Researcher: A glutamate juts from an acidic helical face of our target, a bacterial DUF1844 domain-containing protein. The binder is a 94-residue minibinder.

Target sequence: MDSTNAAVDFSGLILGFCSATLSYLGYGDGSVGRNLILARQNIDIIEMLHAKTKGNLNDDEKTLVEEVLFDLKAKFVEAAQLKKS

Starting binder: SVRMILRPRGNTVSVYVFNPKGNIVFFLTFRRKALGAEKLSDEEFARKVAEFYSKIIIEWLLNNGIMTEEELRKMIIYIQDKDGKERPLMKAPQ

Folding the sequences together gives this model.
Amino acid sequence: MDSTNAAVDFSGLILGFCSATLSYLGYGDGSVGRNLILARQNIDIIEMLHAKTKGNLNDDEKTLVEEVLFDLKAKFVEAAQLKKS
Amino acid sequence: SVRMILRPRGNTVSVYVFNPKGNIVFFLTFRRKALGAEKLSDEEFARKVAEFYSKIIIEWLLNNGIMTEEELRKMIIYIQDKDGKERPLMKAPQ
Repeated sequence: MDSTNAAVDFSGLILGFCSATLSYLGYGDGSVGRNLILARQNIDIIEMLHAKTKGNLNDDEKTLVEEVLFDLKAKFVEAAQLKKS
Repeated sequence: SVRMILRPRGNTVSVYVFNPKGNIVFFLTFRRKALGAEKLSDEEFARKVAEFYSKIIIEWLLNNGIMTEEELRKMIIYIQDKDGKERPLMKAPQ
């Protein structure tokens, strides 16, 4: 394992789901098609991970997951509004 | 080129990372309250977010092969003003 940063840790896991969700919402280079169903699923996964880790996160991890959830939910609503027309 | 842009807008700052093609490969928004930044200027708030989270984001981009070490080493972190103009804020951490 790299002595300067872990290859897998909670923050990295959350950022992975964040990136995937953003791709499904239409952000990124277009290699992944927009899919609001999968975006919602990933947001639900992050929510589940947040719930199961409650009380076991350091301040940085807690802030990160809370901000990711807030931001992705806001972006999901915006994307869903653009799609319904 | 590869850049990270901090875009303050009232009670939030958005972090964007662009790849060499100019596509967004990372996007996340932070609230002032989450960082205790309610009384900070936009620049101070953006700097605090960059100082705290830029390394985490950069390491994630590297570890997942989204950007190369050379691209990330050359990254400059910018702040975007209210007119949409970008100016350098700091160099990316190692």

How do they meet?

Modeller: All structures and binding effects here are computed, not measured. That glutamate, the target's Glu67, pairs with Arg31 on the binder's third strand, which also lies against the target's Leu15, Leu22, Val68 and Asp71. From the binder's first helix, Tyr53 touches the target's Leu64, and Trp60 covers its Gly12 and Gly16. This design is the current lead.

Researcher: Should I expect Thr29→Tyr to boost binding?

Modeller: No, expect a decline. Thr29, on the third strand, rests against the target's Asp71 and makes a backbone hydrogen bond to it. With tyrosine, the binder has no reliable placement, perhaps because the ring needs too much room.

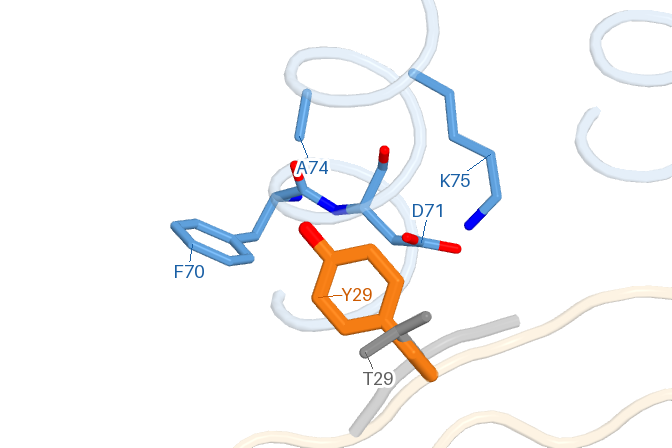
Thr29→Tyr is overlaid on the earlier pose, with the old side chain gray, the new one orange, and target residues including Asp71 and Lys75 blue. Each close-up shows one of several predicted models, with close polar atoms joined by dashes; the discussion ignores those that don't recur across predictions.

Researcher: Quick sanity check on Asn63→Tyr: gain, loss, or wash?

Modeller: A predicted loss. Asn63, on the binder's first helix, only grazes the target's Asn5, Ala6 and Ala7. The mutant's position is uncertain, and such faint starting contacts don't explain why.

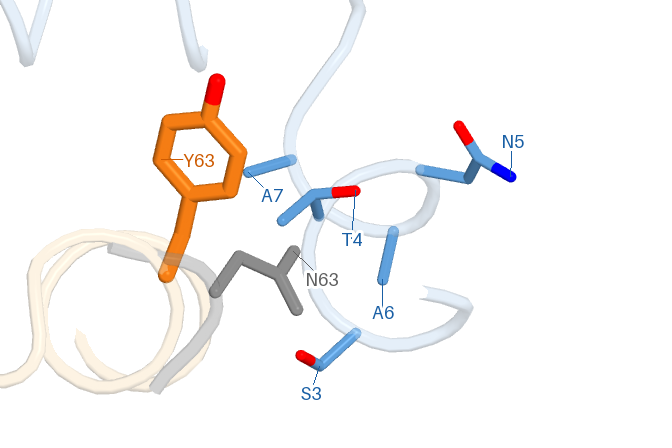
Asn63→Tyr is shown beside the target's Ser3 through Ala7.

Researcher: Would Thr29→Glu tighten or loosen the grip on the target?

Modeller: Loosen it, the prediction says. Threonine's contact with the target's Asp71 gives way to no dependable arrangement. Repulsion between the acids could contribute, but neutral tyrosine also loses, so the common cause may be giving up a compact, strand-favoring residue.

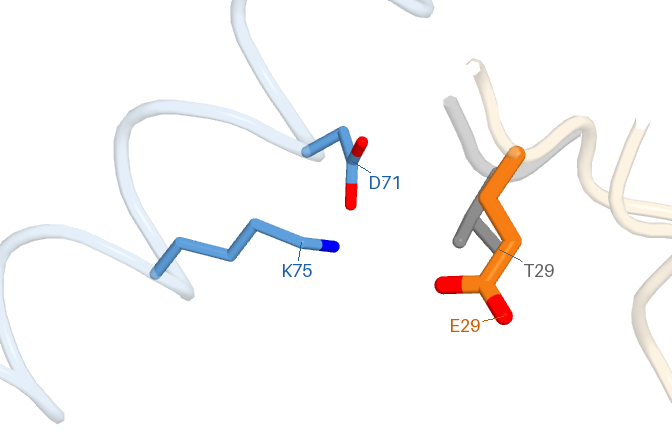
Thr29→Glu appears with the target's Asp71 and Lys75.

Researcher: Is Leu28→Lys an upgrade over the current lead?

Modeller: No, it's a predicted downgrade. Leu28, on the third strand, nestles against the target's Val68 and Asp71. Lysine might seem a partner for that aspartate, but no convincing complex emerges. Burying a charge beside valine may cost too much.

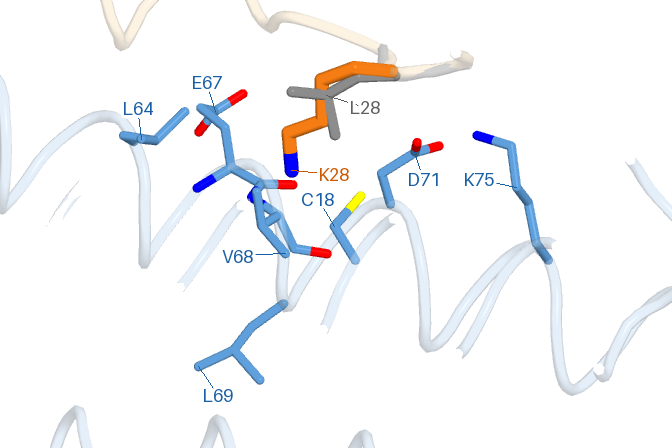
Leu28→Lys is overlaid on the earlier pose near the target's Leu64, Val68 and Asp71.

Researcher: Does the Arg31→Asn mutant weaken or strengthen the association?

Modeller: It's expected to weaken it. The binder's Arg31 forms a salt bridge and a backbone hydrogen bond with the target's Glu67, and leans on its Phe70. Short, neutral asparagine cannot keep the bridge, which may be why the binding mode becomes unclear.

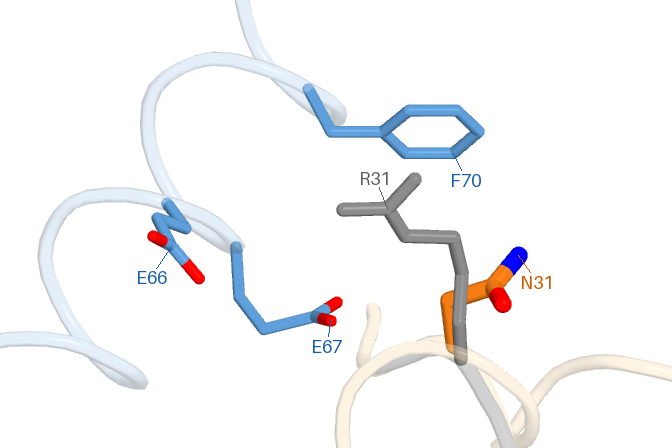
Arg31→Asn is shown with the target's Glu66, Glu67 and Phe70.

Researcher: Should I expect Arg31→Leu to improve binding?

Modeller: No, expect a drop. Leucine could in principle replace arginine's contact with the target's Phe70, but it offers Glu67 no charge. The mutant finds no trustworthy fit, suggesting that a greasy side chain alone is insufficient.

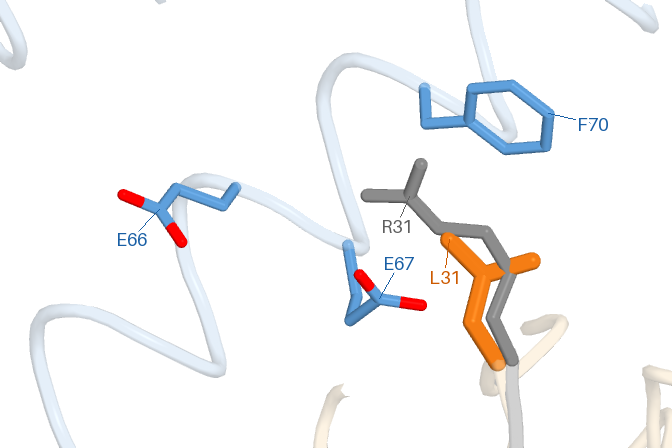
Arg31→Leu is laid onto the earlier pose beside the target's Glu67 and Phe70.

Researcher: And Arg31→Trp: gain, loss, or wash?

Modeller: A computed loss. Tryptophan could offer the target's Phe70 an aromatic partner, yet the docking is uncertain. Like asparagine and leucine, it removes the salt bridge to the target's Glu67, the likeliest shared problem.

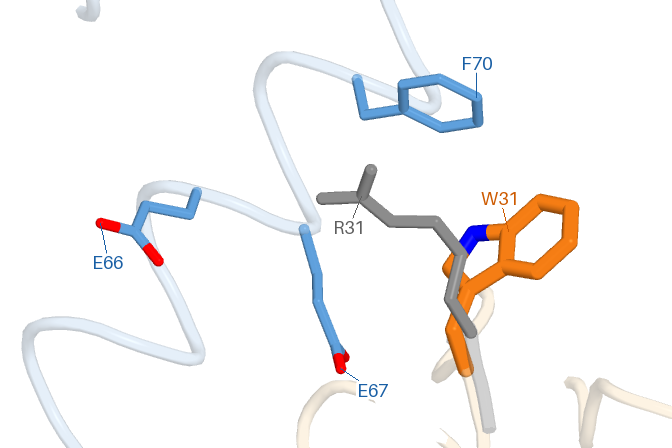
Arg31→Trp appears beside the target's Glu66, Glu67 and Phe70.

Researcher: Would Thr29→Trp tighten or loosen the hold?

Modeller: Loosen it, as modelled. Threonine sits close against the target's Asp71, whereas tryptophan leaves no credible geometry to inspect. Tyrosine, glutamate and tryptophan are all larger than threonine, so I infer that space is limited.

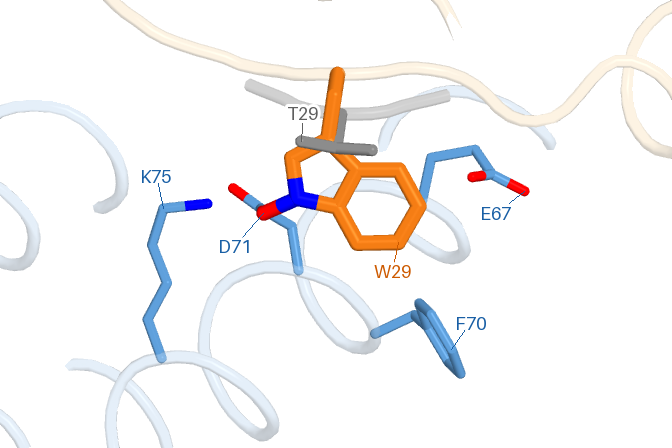
Thr29→Trp is shown with the target's Glu67, Phe70, Asp71 and Lys75.

Researcher: Is Leu28→Phe an upgrade for binding?

Modeller: No, a downgrade is predicted. The swap keeps a nonpolar residue where leucine meets the target's Val68 and Asp71, but the complex becomes poorly defined. A broad, flat ring may not fit there.

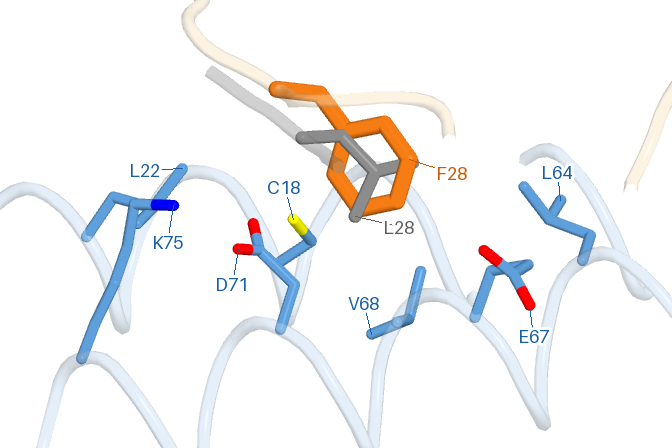
Leu28→Phe appears among the target's Cys18, Leu64, Val68 and Asp71.

Researcher: Does Leu28→His weaken or strengthen the association?

Modeller: Weakens it, by prediction. Histidine puts a polar ring where leucine touches the target's Val68, and no firm placement results. Both shape and polarity could count against it.

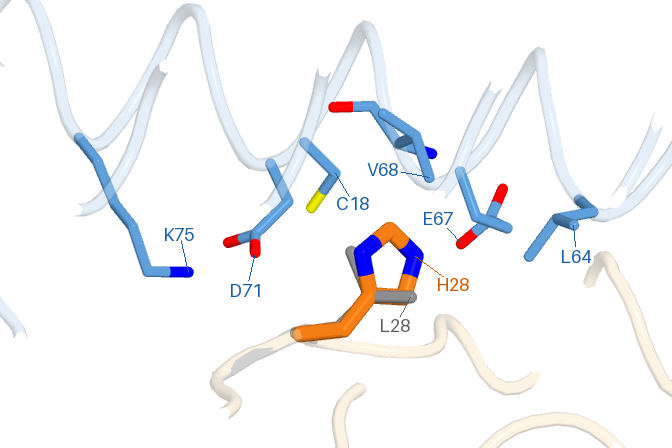
Leu28→His is overlaid on the earlier pose near the target's Val68 and Asp71.

Researcher: Should I expect a boost from Phe26→Lys?

Modeller: No, expect weaker binding. Phe26, on the third strand, lies against the target's Leu15. The lysine mutant can't be placed with confidence, plausibly because a charge suits that nonpolar surface poorly.

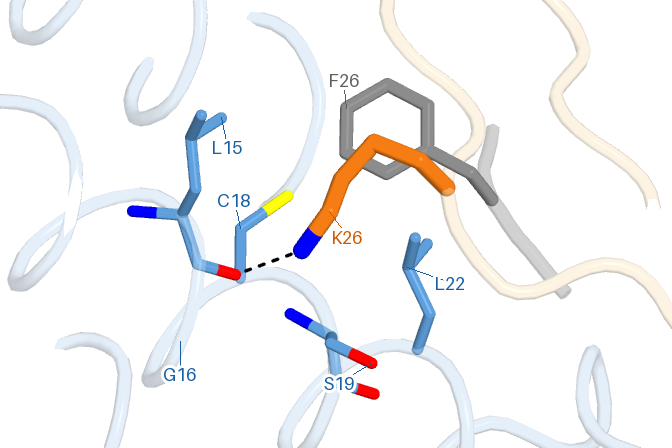
Phe26→Lys is shown with the target's Leu15, Cys18, Ser19 and Leu22.

Researcher: Quick check on Leu28→Met: gain, loss, or wash?

Modeller: A modelled loss. Even flexible, nonpolar methionine yields no dependable replacement for leucine's contacts with the target's Val68 and Asp71. Together with lysine, phenylalanine and histidine, it suggests that leucine's branched shape matters.

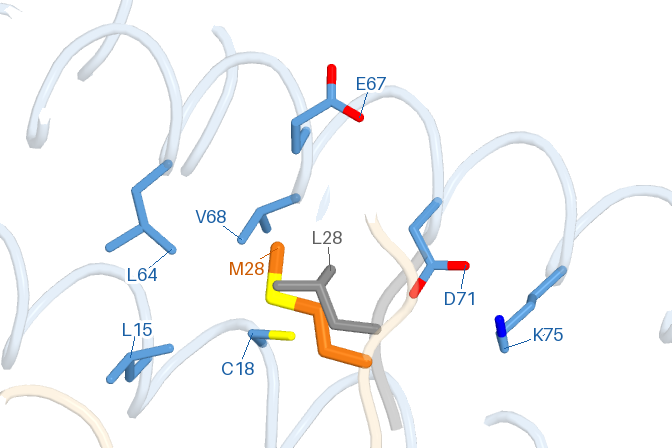
Leu28→Met appears with the target's Leu15, Leu64, Val68 and Asp71.

Researcher: Would Phe52→Arg tighten or loosen the grip?

Modeller: Tighten it greatly, the prediction says. Phe52, on the binder's first helix, hardly reaches the target's Asp60, while arginine forms a salt bridge with it. A long, positive side chain appears to make use of an acid that the ring cannot. This mutant becomes the current lead.

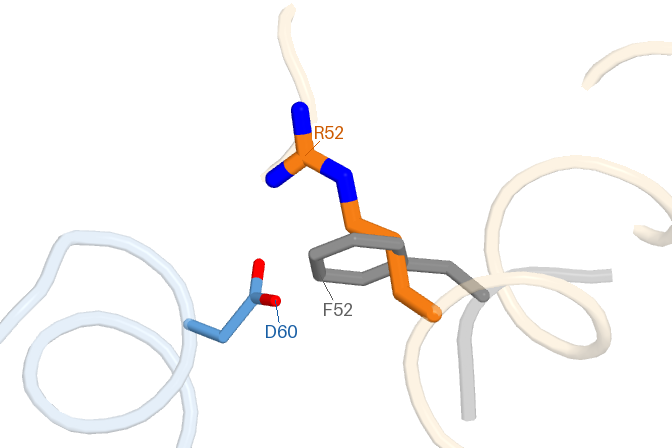
Phe52→Arg is shown beside the target's Asp60.

Researcher: Is Ala34→His an upgrade over that lead?

Modeller: No, it's a large predicted downgrade. Ala34 sits in the loop after the third strand, tucked against the target's Glu67. Histidine leaves the binding mode unresolved, possibly by crowding the glutamate that the binder's Arg31 holds. Alanine stays.

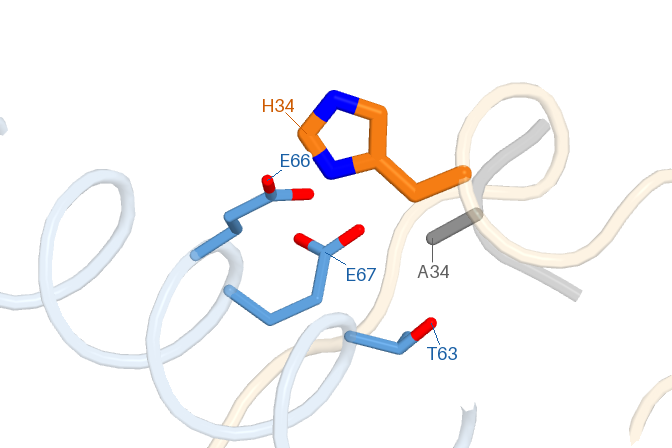
Ala34→His appears with the target's Thr63, Glu66 and Glu67.

Researcher: Does Trp60→Phe weaken or strengthen the association?

Modeller: Neither, as computed. The binder's Trp60 covers the target's Gly12, Leu15, Gly16 and Ser19, and hydrogen-bonds to the Gly12 backbone. Phenylalanine lets go of Gly12 but keeps the rest. Glycines leave room on a helix for a flat ring, and either ring seems to serve. The current lead keeps tryptophan.

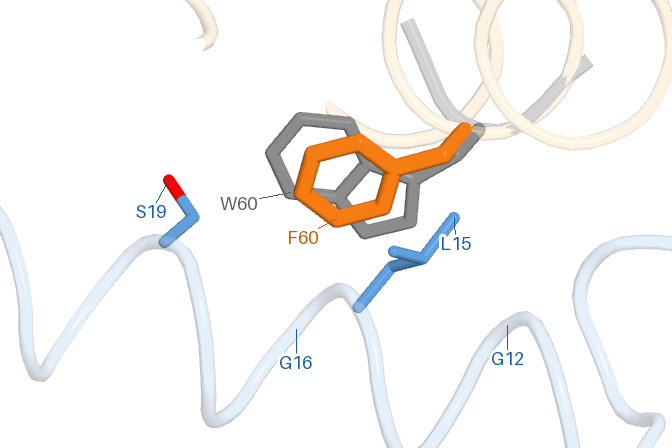
Trp60→Phe is shown with the target's Gly12, Leu15, Gly16 and Ser19.

Researcher: Should I expect Phe26→Leu to boost binding?

Modeller: Yes, expect a large boost. Phenylalanine contacts the target's Leu15, while leucine also meets Cys18 and Ser19. Nearby, the binder's Val25 gains a backbone hydrogen bond to target Ser19, and binder Asn23 reaches target Gly28. The binder's Leu28 trades the target's Val68 and Asp71 for Leu15, and binder Thr29 loses its backbone bond to Asp71.

Leucine is smaller than phenylalanine and, unlike lysine, nonpolar, so it may let the strand settle more snugly. It joins Arg52 in the current lead.

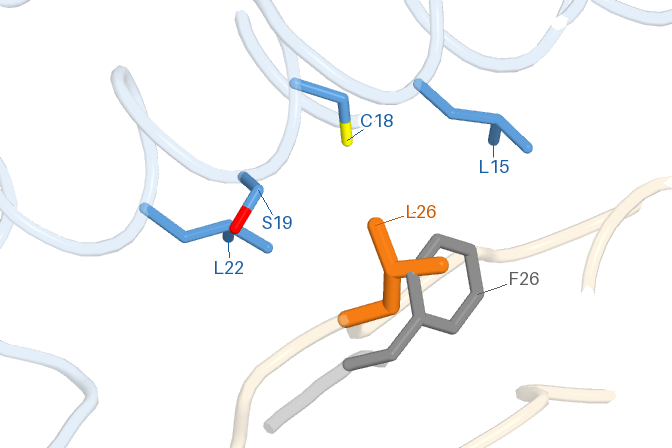
Phe26→Leu appears with the target's Leu15, Cys18, Ser19 and Leu22.

Researcher: What about Asn63→Phe: gain, loss, or wash?

Modeller: A predicted wash. The binder's Asn63 skims the target's Ala6 and Ala7, and phenylalanine merely brushes Ala7, so asparagine stays. Tyrosine's loss here comes in a different lead, so we can't pin the difference on its hydroxyl.

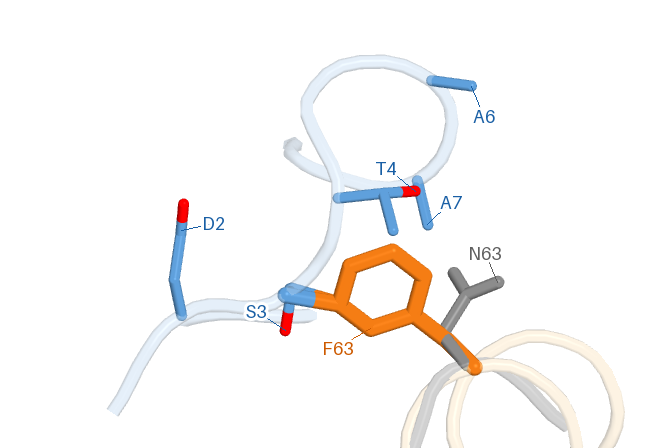
Asn63→Phe is shown near the target's Thr4, Ala6 and Ala7.

Researcher: Would Phe27→Ser tighten or loosen the grip?

Modeller: Tighten it, according to the prediction. The binder's Phe27, on the third strand, presses against the target's Leu22, Tyr27 and Lys75, whereas serine only grazes its Cys18, Leu22, Asp71 and Lys75. The binder's Leu28 gains contact with target Leu64, while binder Phe30 loses it and Tyr53 gives up a hydrogen bond to that leucine's backbone. The binder's Arg52 stops packing against target Asp60 but keeps the salt bridge.

These contacts don't readily explain the gain, though removing the ring may relieve crowding. The swap is carried forward.

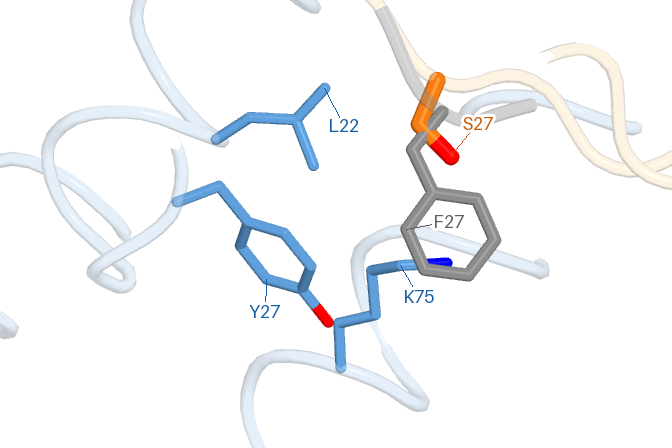
Phe27→Ser appears with the target's Leu22, Tyr27 and Lys75.

Researcher: Which design is best overall?

Modeller: The mutant with Phe26→Leu + Phe27→Ser + Phe52→Arg. It is predicted to bind far better than the start, and its interface is modelled with confidence.

Its sequence is: SVRMILRPRGNTVSVYVFNPKGNIVLSLTFRRKALGAEKLSDEEFARKVAERYSKIIIEWLLNNGIMTEEELRKMIIYIQDKDGKERPLMKAPQ

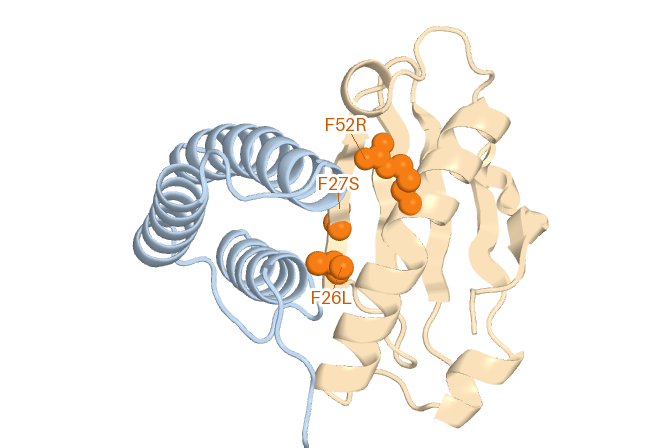
The whole complex shows the target in pale blue and the binder in pale orange, with Leu26, Ser27 and Arg52 as orange spheres.

Researcher: So what does this target want from a binder?

Modeller: The predictions favor nonpolar packing flanked by salt bridges. The binder's Leu26 fits against the target's Leu15, Cys18 and Ser19, and binder Leu28 spans target Leu15 and Leu64. An aromatic ring at binder position 60, tryptophan or phenylalanine, covers the surface around the target's Gly16. Arginines at binder positions 31 and 52 pair with the target's Glu67 and Asp60, respectively.

Elsewhere on the binder they favor small side chains: threonine at 29, hydrogen-bonded to the target's Asp71, alanine at 34, and serine over phenylalanine at 27. They argue against lysine at 26, replacing Leu28 or Arg31, and adding bulk at 29 or 34, and they show no benefit from a ring at 63. Acidic as the target is, added positive charge is favored selectively: it helps beside the target's Asp60 and hurts in place of the strand's nonpolar contacts.